A phenylalanine sits in the middle of this site, on a strand, with small and greasy neighbours on one side and an arginine-rich helix on the other. A binder here has to satisfy both: flat hydrophobic surface for the strands, and polar or negatively charged groups for the arginines. The target is the C-terminal domain-containing protein McjB from Brevibacterium, annotated as a microcin J25-processing protein. The binder is a nanobody, a single antibody domain that reaches its target mainly through three loops, CDR1, CDR2 and CDR3.

Structures and outcomes alike are computed, not measured: the effect of each sequence change is inferred from how a structure model judges the interface it predicts. Whether any of these designs binds in reality is unknown.

Target sequence: MLIQLTVRVASIIQRRDSARLRELLTTIACRARPAAYEETNAIKEQVLTASPECRGNDACLTRSITIALLCRLRGRWPSWCVGVSLTPPFTAHAWVEAEDRVVEDILLVGDYRTFYKVEAGRSSRSAARP
Starting nanobody: EVQLVESGGGLVQPGGSLRLSCAASGRTISILYMAWFRQAPGQEREFVAGIGIYGPSALYADSVRGRFTNSRDNSKNTLYLQMNSLRAEDTAVYYCAAILYLYSPVFENPESYDYWGQGTLVTVSS

Predicted starting complex, target first:
Amino acid sequence: MLIQLTVRVASIIQRRDSARLRELLTTIACRARPAAYEETNAIKEQVLTASPECRGNDACLTRSITIALLCRLRGRWPSWCVGVSLTPPFTAHAWVEAEDRVVEDILLVGDYRTFYKVEAGRSSRSAARP
Amino acid sequence: EVQLVESGGGLVQPGGSLRLSCAASGRTISILYMAWFRQAPGQEREFVAGIGIYGPSALYADSVRGRFTNSRDNSKNTLYLQMNSLRAEDTAVYYCAAILYLYSPVFENPESYDYWGQGTLVTVSS
Repeated sequence: MLIQLTVRVASIIQRRDSARLRELLTTIACRARPAAYEETNAIKEQVLTASPECRGNDACLTRSITIALLCRLRGRWPSWCVGVSLTPPFTAHAWVEAEDRVVEDILLVGDYRTFYKVEAGRSSRSAARP
Repeated sequence: EVQLVESGGGLVQPGGSLRLSCAASGRTISILYMAWFRQAPGQEREFVAGIGIYGPSALYADSVRGRFTNSRDNSKNTLYLQMNSLRAEDTAVYYCAAILYLYSPVFENPESYDYWGQGTLVTVSS
């Protein structure tokens, strides 16, 4: 199944250090357009249905990368985000956003601070050229 | 490889101040998070304060909130800990540590940290 294969790929690439992971995802997102919220949310629901592994709080990295890669297969990319919980025990989190909205079932509600985001490449190139 | 070198420890009276520095070198672009831990004799290392390399993300243990201030100099890859209103209970060896990997990090947990400095001793005594 495509989702299960994508989960396996995500679980492998997440083991790289944060800079290498960011660089890899930036490269993958380079030619993609921004994903729509509704499409991203539907993909998230499909991932959660197909993969029990992606349902846990400690699965946020695998889950968020899987969703982003599945969007990429459709030529789209959500904002892939990394941050930290602001309450003890100060846990790292990864999640996706689309149309400036957190895809709600992926990120636990609470106070988080964003470290960085990996954005779709084509919208940035198309919009920024003077 | 990342190297961390602490400095600024010393002897200080209760109520006094010290500023600790941690200079990072090597693959510093790979650092996700830097933190200060401390270890008093006979105790386990405890989280003091941390800050992410990207954006505002300073975090503090309850025991130091309001007295200690964490900051970073982005151009020098240097982490600072300003310690004010020092107490005898703050006596410890202070360690700088860095996290490079995203999977399963709990920032209060010393086991999440990939690189450590050698430590700098802070003694608060009359």

Residues are numbered sequentially along each chain, so the nanobody numbers don't follow an antibody scheme.

The central phenylalanine is target Phe115. In the starting model, binder Leu32 and Tyr33 (CDR1) and Tyr54 and Ser57 (CDR2) all rest against it. CDR3 does the most work. Its Leu102 sits among target Ser18, Leu61 and Val82, and its Phe107 among target Val84, Phe90, Ala92 and Phe115. The backbones of Pro105 and Phe107 hydrogen-bond to the backbones of target Ala92 and Phe90. On the polar side, binder Arg27 forms a salt bridge with target Asp17 but also lies near target Arg20, a like charge.

The first candidate carries four substitutions: S30L in CDR1, P56G and S57R in CDR2, and Y103H in CDR3. In the parent sequence, the backbone of Ser30 hydrogen-bonds to target Ser18, Pro56 grazes target Arg113, Ser57 touches target Phe115, and Tyr103 lies against target Arg15. S30L, P56G, S57R and Y103H, within the binding region of the binder, are together predicted to disfavor binding to the target, by a large margin. The model finds no placement it trusts, so no new contacts can be read. One possible reason is charge, since S57R brings an arginine towards target Arg113, but the four changes can't be separated. The parent sequence stays as it is.

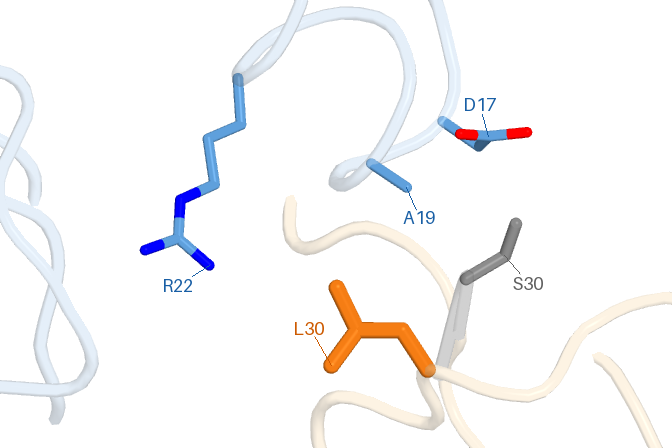
Close-up of S30L, with the old side chain in gray, the new one in orange and target residues Asp17, Ala19 and Arg22 in blue; the variant is laid onto the parent's pose. Each close-up shows one of several predicted models, with close polar atoms joined by dashes; the text goes by what most predictions agree on, which may be fewer bonds.

The next candidate combines L32F in CDR1, L59V in CDR2 and F107L in CDR3. Leu32 touches target Ser18 and Phe115, Leu59 touches target Leu86 and Phe90, and Phe107 fills the pocket described above. I'd call this trio a clear loser for binding the target, as predicted. Again the model commits to no pose. F107L gives up an aromatic ring among hydrophobic neighbours, which may contribute, though the other two changes could matter as much. None is kept.

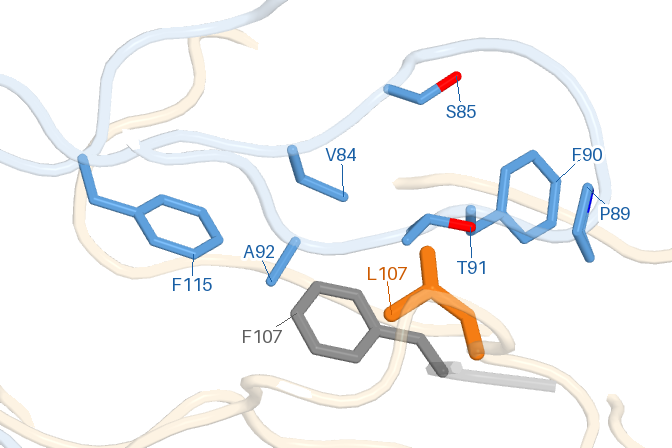
Close-up of F107L laid onto the parent's pose, with target residues Val84, Ser85, Pro89, Phe90, Thr91, Ala92 and Phe115.

Now S30T, L59A and F107P are tried together on the same parent. The old residues are familiar: Ser30 with its backbone bond to target Ser18, Leu59 against target Leu86 and Phe90, and Phe107 in its four-residue pocket. S30T, L59A and F107P on the binder: predicted binding far down vs. the parent sequence. There is no reliable pose to inspect. Both L59A and F107P remove hydrophobic bulk facing target Phe90, a plausible cost, but the blame can't be divided. The parent is unchanged.

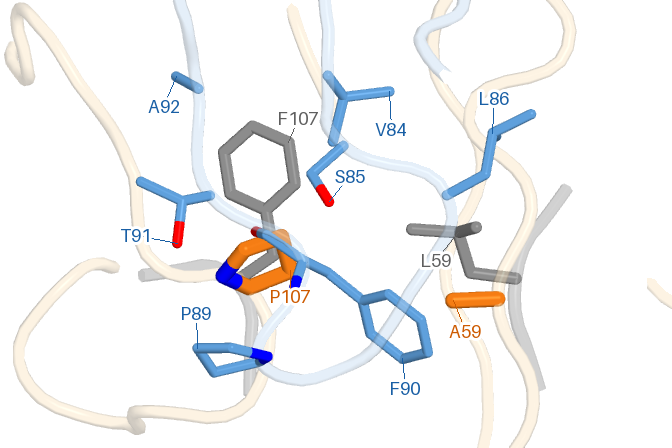
Close-up of F107P and L59A laid onto the parent's pose, with target residues Val84, Ser85, Leu86, Pro89, Phe90, Thr91 and Ala92.

A four-part candidate follows: S30A and L32Y in CDR1, Y101D and F107W in CDR3. Besides the contacts already given for Ser30, Leu32 and Phe107, the parent has Tyr101 lying against target Arg16 and Asp17. The S30A, L32Y, Y101D, F107W variant's predicted grip on the target is much looser than before. The model offers no dependable arrangement. Y101D does place a negative charge near target Asp17, which could repel it, yet target Arg16 is equally close, so the contacts don't settle the cause. All four are dropped.

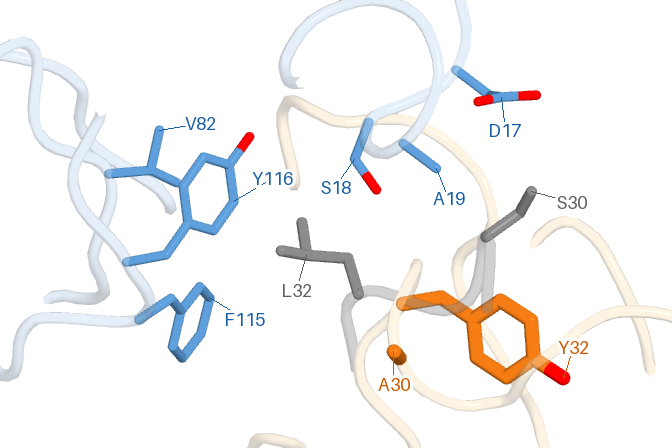
Close-up of L32Y and S30A laid onto the parent's pose, with target residues Asp17, Ser18, Ala19, Val82, Phe115 and Tyr116.

L32F is then tested by itself. Leu32, in CDR1, rests against target Ser18 and Phe115. L32F, within the binding region of the binder, is predicted to strongly disfavor binding to the target. The complex is not placed with any confidence, so there are no new contacts to compare. The larger ring may not fit beside the rest of this particular interface, but that is only a guess. Leucine remains at 32.

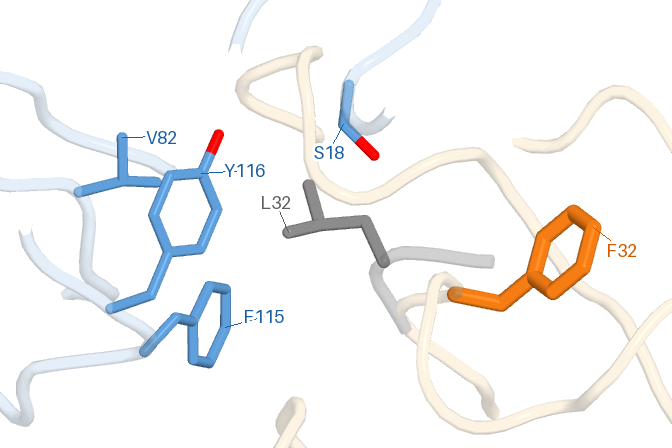
Close-up of L32F laid onto the parent's pose, with target residues Ser18, Val82, Phe115 and Tyr116.

The neighbouring CDR1 residue is next, with Y33W alone. Tyr33 sits against target Phe115. I'd call Y33W a winner for binding the target, on the model's prediction. Trp33 keeps the same partner, target Phe115, and no contact is listed as gained or lost. The likely benefit is a larger aromatic surface against an aromatic residue. Y33W is carried forward, so the parent sequence now has Trp33.

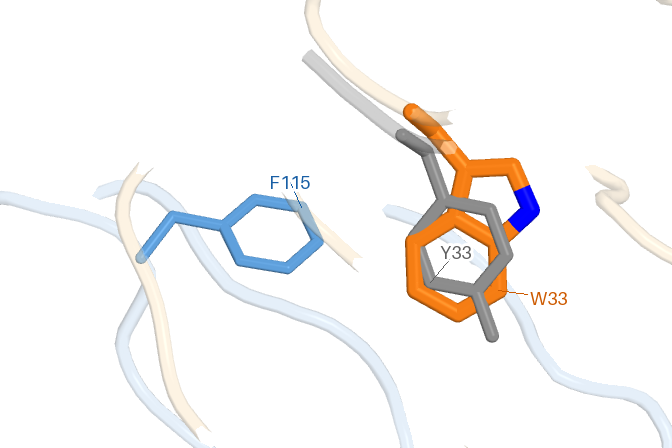
Close-up of Y33W, with target residue Phe115.

On this new parent, a candidate brings L32M, L59S, Y103R and P105E. Leu32 touches target Ser18 and Phe115; Leu59 now lies against target Val84 and Phe90; Tyr103 lies against target Arg15; Pro105 touches target Ala92 and bonds to it backbone to backbone. L32M, L59S, Y103R and P105E on the binder: predicted binding far down vs. the parent sequence. The model loses its confident placement. Y103R sets a positive charge beside target Arg15, a probable repulsion, though nothing here isolates it. The parent keeps its residues at all four positions.

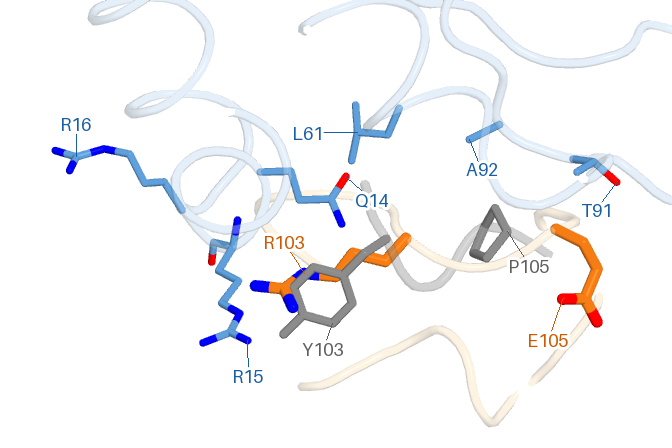
Close-up of P105E and Y103R laid onto the parent's pose, with target residues Gln14, Arg15, Arg16, Leu61, Thr91 and Ala92.

Another foursome joins L32F in CDR1, Y54A in CDR2, and S104N and P105V in CDR3. Leu32 and Pro105 have the contacts just described, Tyr54 touches target Phe115 and Tyr116, and Ser104 has no steady partner. The L32F, Y54A, S104N, P105V variant's predicted grip on the target is tighter than before. Phe32 now reaches target Ser18, Val82, Phe115 and Tyr116. Ala54 has no steady contact, Asn104 grazes target Asp58, and Val105 keeps both the packing and the backbone bond to target Ala92. Tyr103 also gains target Gln14, and Phe107 gains target Thr91. Perhaps trimming Tyr54 makes room for Phe32 near target Phe115 and Tyr116, but no variant tests that. All four substitutions are carried forward.

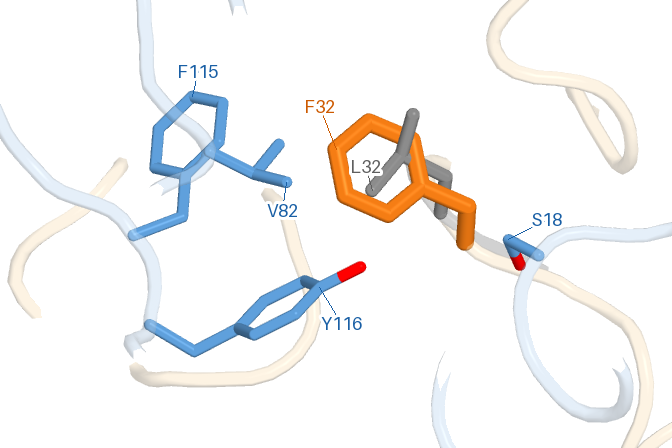
Close-up of L32F, with target residues Ser18, Val82, Phe115 and Tyr116.

The following candidate turns position 32 back with F32L and adds Y103A, N104Q and V105Y in CDR3. The parent's contacts at these positions are the ones just listed. F32L, Y103A, N104Q and V105Y, within the binding region of the binder, are together predicted to disfavor binding to the target. Leu32 no longer reaches target Val82 and Tyr116. Ala103 only brushes target Leu61 and Ala92, and Tyr105 keeps its backbone bond to target Ala92 but not its packing. Gln104 does rest more fully against target Asp58, and Ala54 and Ser57 pick up contacts with target Phe115 and Arg113, while Phe107 loses target Thr91. Lost hydrophobic contact is the likely reason, shared among the changes. The parent is retained.

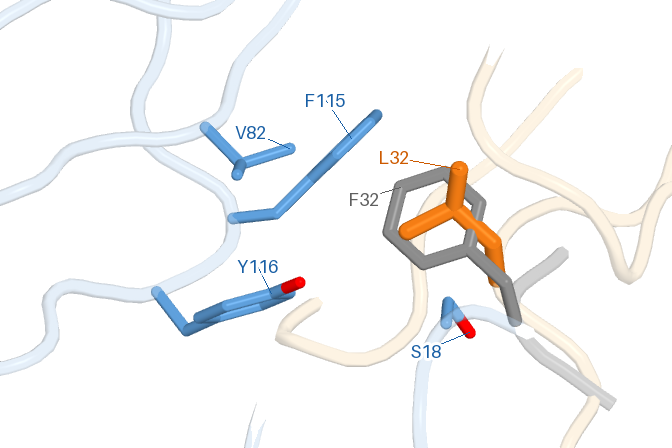
Close-up of F32L, with target residues Ser18, Val82, Phe115 and Tyr116.

I29D in CDR1 comes with G52S and G55S in CDR2. Ile29 only skims target Ala19, and neither glycine has a steady contact. I'd call I29D, G52S and G55S together a winner for binding the target, by prediction. Asp29 forms a salt bridge with target Arg20, Ser52 rests against target Phe115, and Ser55 lightly meets the same residue. Ser30 exchanges its backbone bond to target Ser18 for a hydrogen bond to target Arg20. Ala54 now touches target Tyr116, Val106 touches target Pro89, and Tyr103 leaves target Gln14. Opposite charges at 29 and target Arg20 offer a natural explanation, but the serines arrive at the same time. All three join the parent sequence.

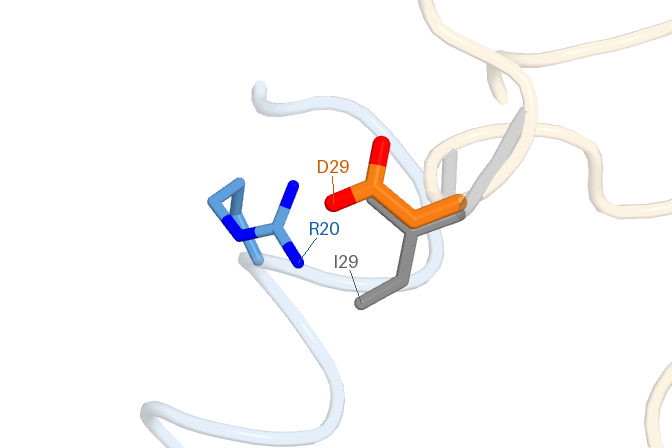
Close-up of I29D, with target residue Arg20.

I31L is a single change in CDR1, where Ile31 makes slight contact with target Ser18. I31L on the binder: predicted binding flat vs. the parent sequence. Leu31 makes the same slight contact, while binder Arg27 comes close to target Arg20, a like charge. Two hydrophobic side chains of the same size at the rim would be expected to behave alike. Isoleucine stays.

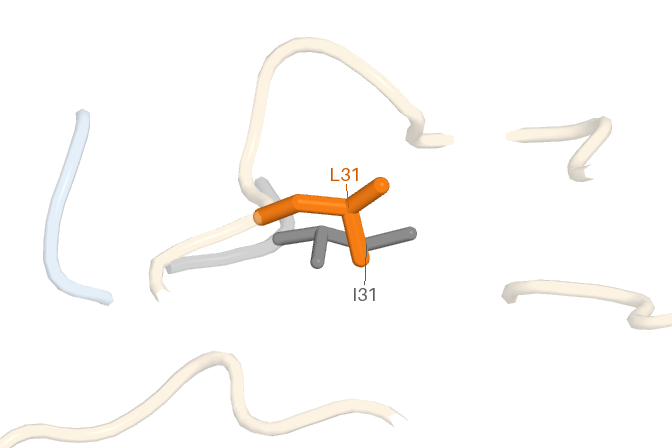
Close-up of I31L, with no target residue close enough to be drawn.

Y103D is also tested alone. Tyr103, in CDR3, lies against target Arg15 in this parent. The Y103D variant's predicted grip on the target is no tighter or looser than before. Asp103 merely grazes target Gln14 and Leu61 and forms no listed salt bridge with target Arg15. The shorter side chain probably trades ring contact for little in return, yet the loss doesn't register. Tyrosine is kept.

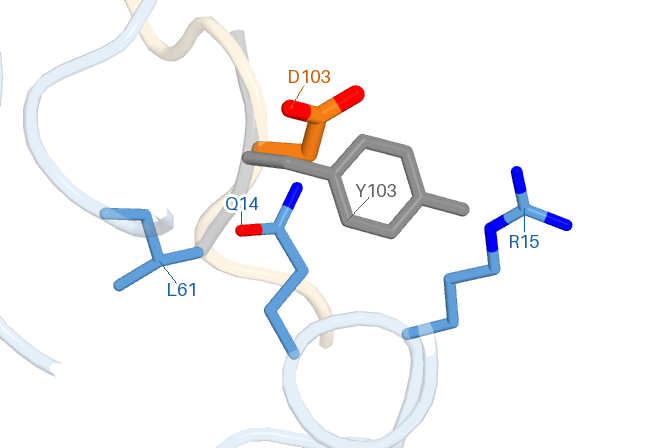
Close-up of Y103D, with target residues Gln14, Arg15 and Leu61.

Y101W, again alone, changes the CDR3 tyrosine that lies against target Arg16 and Asp17. Y101W, within the binding region of the binder, is predicted to have a neutral influence on binding to the target. Trp101 keeps both neighbours and its side chain hydrogen-bonds to the backbone of target Arg15. Ser30 regains its backbone bond to target Ser18, but Tyr103 loses target Arg15. Gains and losses may simply cancel. The parent retains Tyr101.

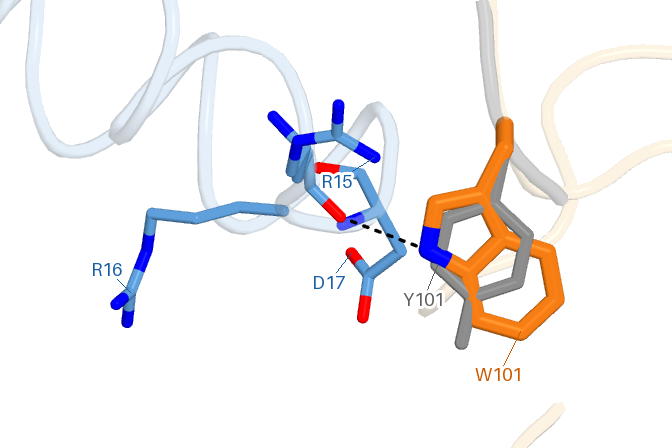
Close-up of Y101W, with target residues Arg15, Arg16 and Asp17.

L102F addresses the heart of CDR3, where Leu102 sits among target Ser18, Leu61 and Val82. I'd call L102F a loser for binding the target, as modelled. Phe102 still meets target Leu61 and Val82 and adds Ala92, His93 and Ala94, but it leaves Ser18. Tyr103 gains target Gln14, and Val106 loses target Pro89. More contacts do not mean a better prediction here; the ring is probably too large for the space leucine fills. Leucine stays.

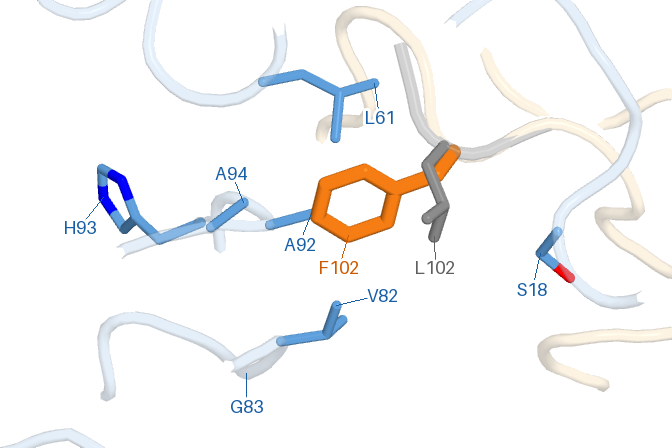
Close-up of L102F, with target residues Ser18, Leu61, Val82, Gly83, Ala92, His93 and Ala94.

L102F returns with N104D and V105I, all in CDR3. Asn104 grazes target Asp58, and Val105 pairs with target Ala92. L102F, N104D and V105I on the binder: predicted binding down vs. the parent sequence. Phe102 makes the same shifted set of contacts as before, Asp104 touches nothing steadily, and Ile105 preserves both contacts with target Ala92. Ser57 loses its hydrogen bond to target Arg113, and Tyr103 loses target Arg15. Since L102F alone is already unfavorable, it may account for much of this, leaving the other two unresolved. None is adopted.

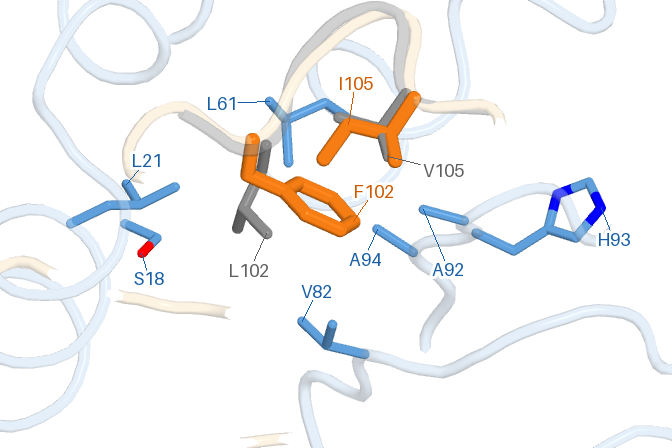
Close-up of L102F and V105I, with target residues Ser18, Leu21, Leu61, Val82, Ala92, His93 and Ala94.

The next candidate gathers D29N, A58P, L102I and Y103L. Asp29 holds its salt bridge with target Arg20, the backbone of Ala58 hydrogen-bonds to target Arg113, and Leu102 and Tyr103 are as before. The D29N, A58P, L102I, Y103L variant's predicted grip on the target is no tighter or looser than before. Asn29 only skims target Ala19, Pro58 keeps the backbone bond, Ile102 keeps target Leu61 and Val82 but not Ser18, and Leu103 meets target Gln14 and Leu61. Ser30 loses its contacts with target Asp17 and Arg20; Ser57 shifts from target Phe115 to Arg113, and Ser55 settles on Phe115. The lost salt bridge may be offset elsewhere, but the contacts don't show how. The parent is unchanged.

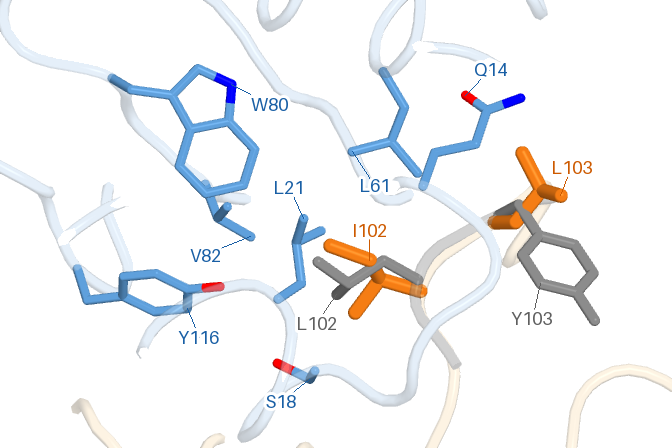
Close-up of L102I and Y103L, with target residues Gln14, Ser18, Leu21, Leu61, Trp80, Val82 and Tyr116.

Y103E stands alone, replacing the tyrosine that lies against target Arg15. Y103E, within the binding region of the binder, is predicted to have a neutral influence on binding to the target. Glu103 hydrogen-bonds to target Gln14 and touches both Gln14 and Arg15. Its polar contacts plausibly make up for the lost ring. Tyr103 remains.

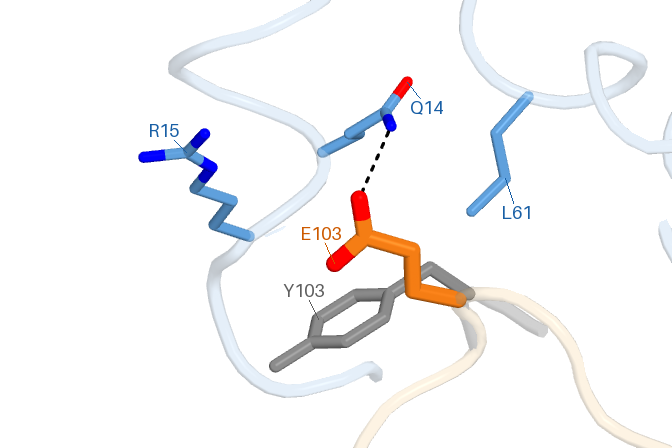
Close-up of Y103E, with target residues Gln14, Arg15 and Leu61.

The best design overall is therefore the parent that gained I29D, G52S and G55S, on top of Y33W and then L32F, Y54A, S104N and P105V. Its predicted standing is far above the starting nanobody's, and its modelled interface is confident.

Final nanobody: EVQLVESGGGLVQPGGSLRLSCAASGRTDSIFWMAWFRQAPGQEREFVAGISIASPSALYADSVRGRFTNSRDNSKNTLYLQMNSLRAEDTAVYYCAAILYLYNVVFENPESYDYWGQGTLVTVSS

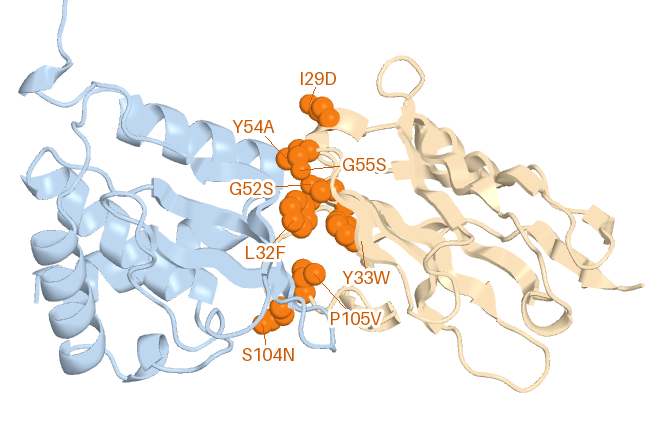
The whole final complex, with the target in pale blue, the binder in pale orange and the side chains that differ from the start as orange spheres.

What this target wants, so far as the predictions favor anything, is an aromatic and hydrophobic face for its strands and a polar edge for its arginines. The clearest single lesson is binder position 33, where tryptophan is favored over tyrosine against target Phe115. Position 32 depends on its surroundings: phenylalanine fails alone in the starting design but belongs to a favored group once Trp33 is present, alongside a small residue at 54. Position 102 suits leucine; phenylalanine is disfavored even alone, while isoleucine appears tolerable within a neutral group.

Phe107 and Leu59 line the hydrophobic ground around target Phe90. Every replacement tried at either position falls in a heavily disfavored group, so keeping them is prudent, though not proven necessary. At 105, valine preserves the pairing with target Ala92; glutamate and tyrosine appear only in disfavored groups.

Near the arginines, aspartate at 29 can pair with target Arg20, but asparagine there sits in a neutral group, so the salt bridge looks helpful rather than essential. Position 103 is forgiving: aspartate and glutamate each match tyrosine. Added arginines at 57 and 103 occur only in heavily disfavored groups, and like charge makes them sensible to avoid. Above all, the predictions favor a side chain that fits over one that merely touches more.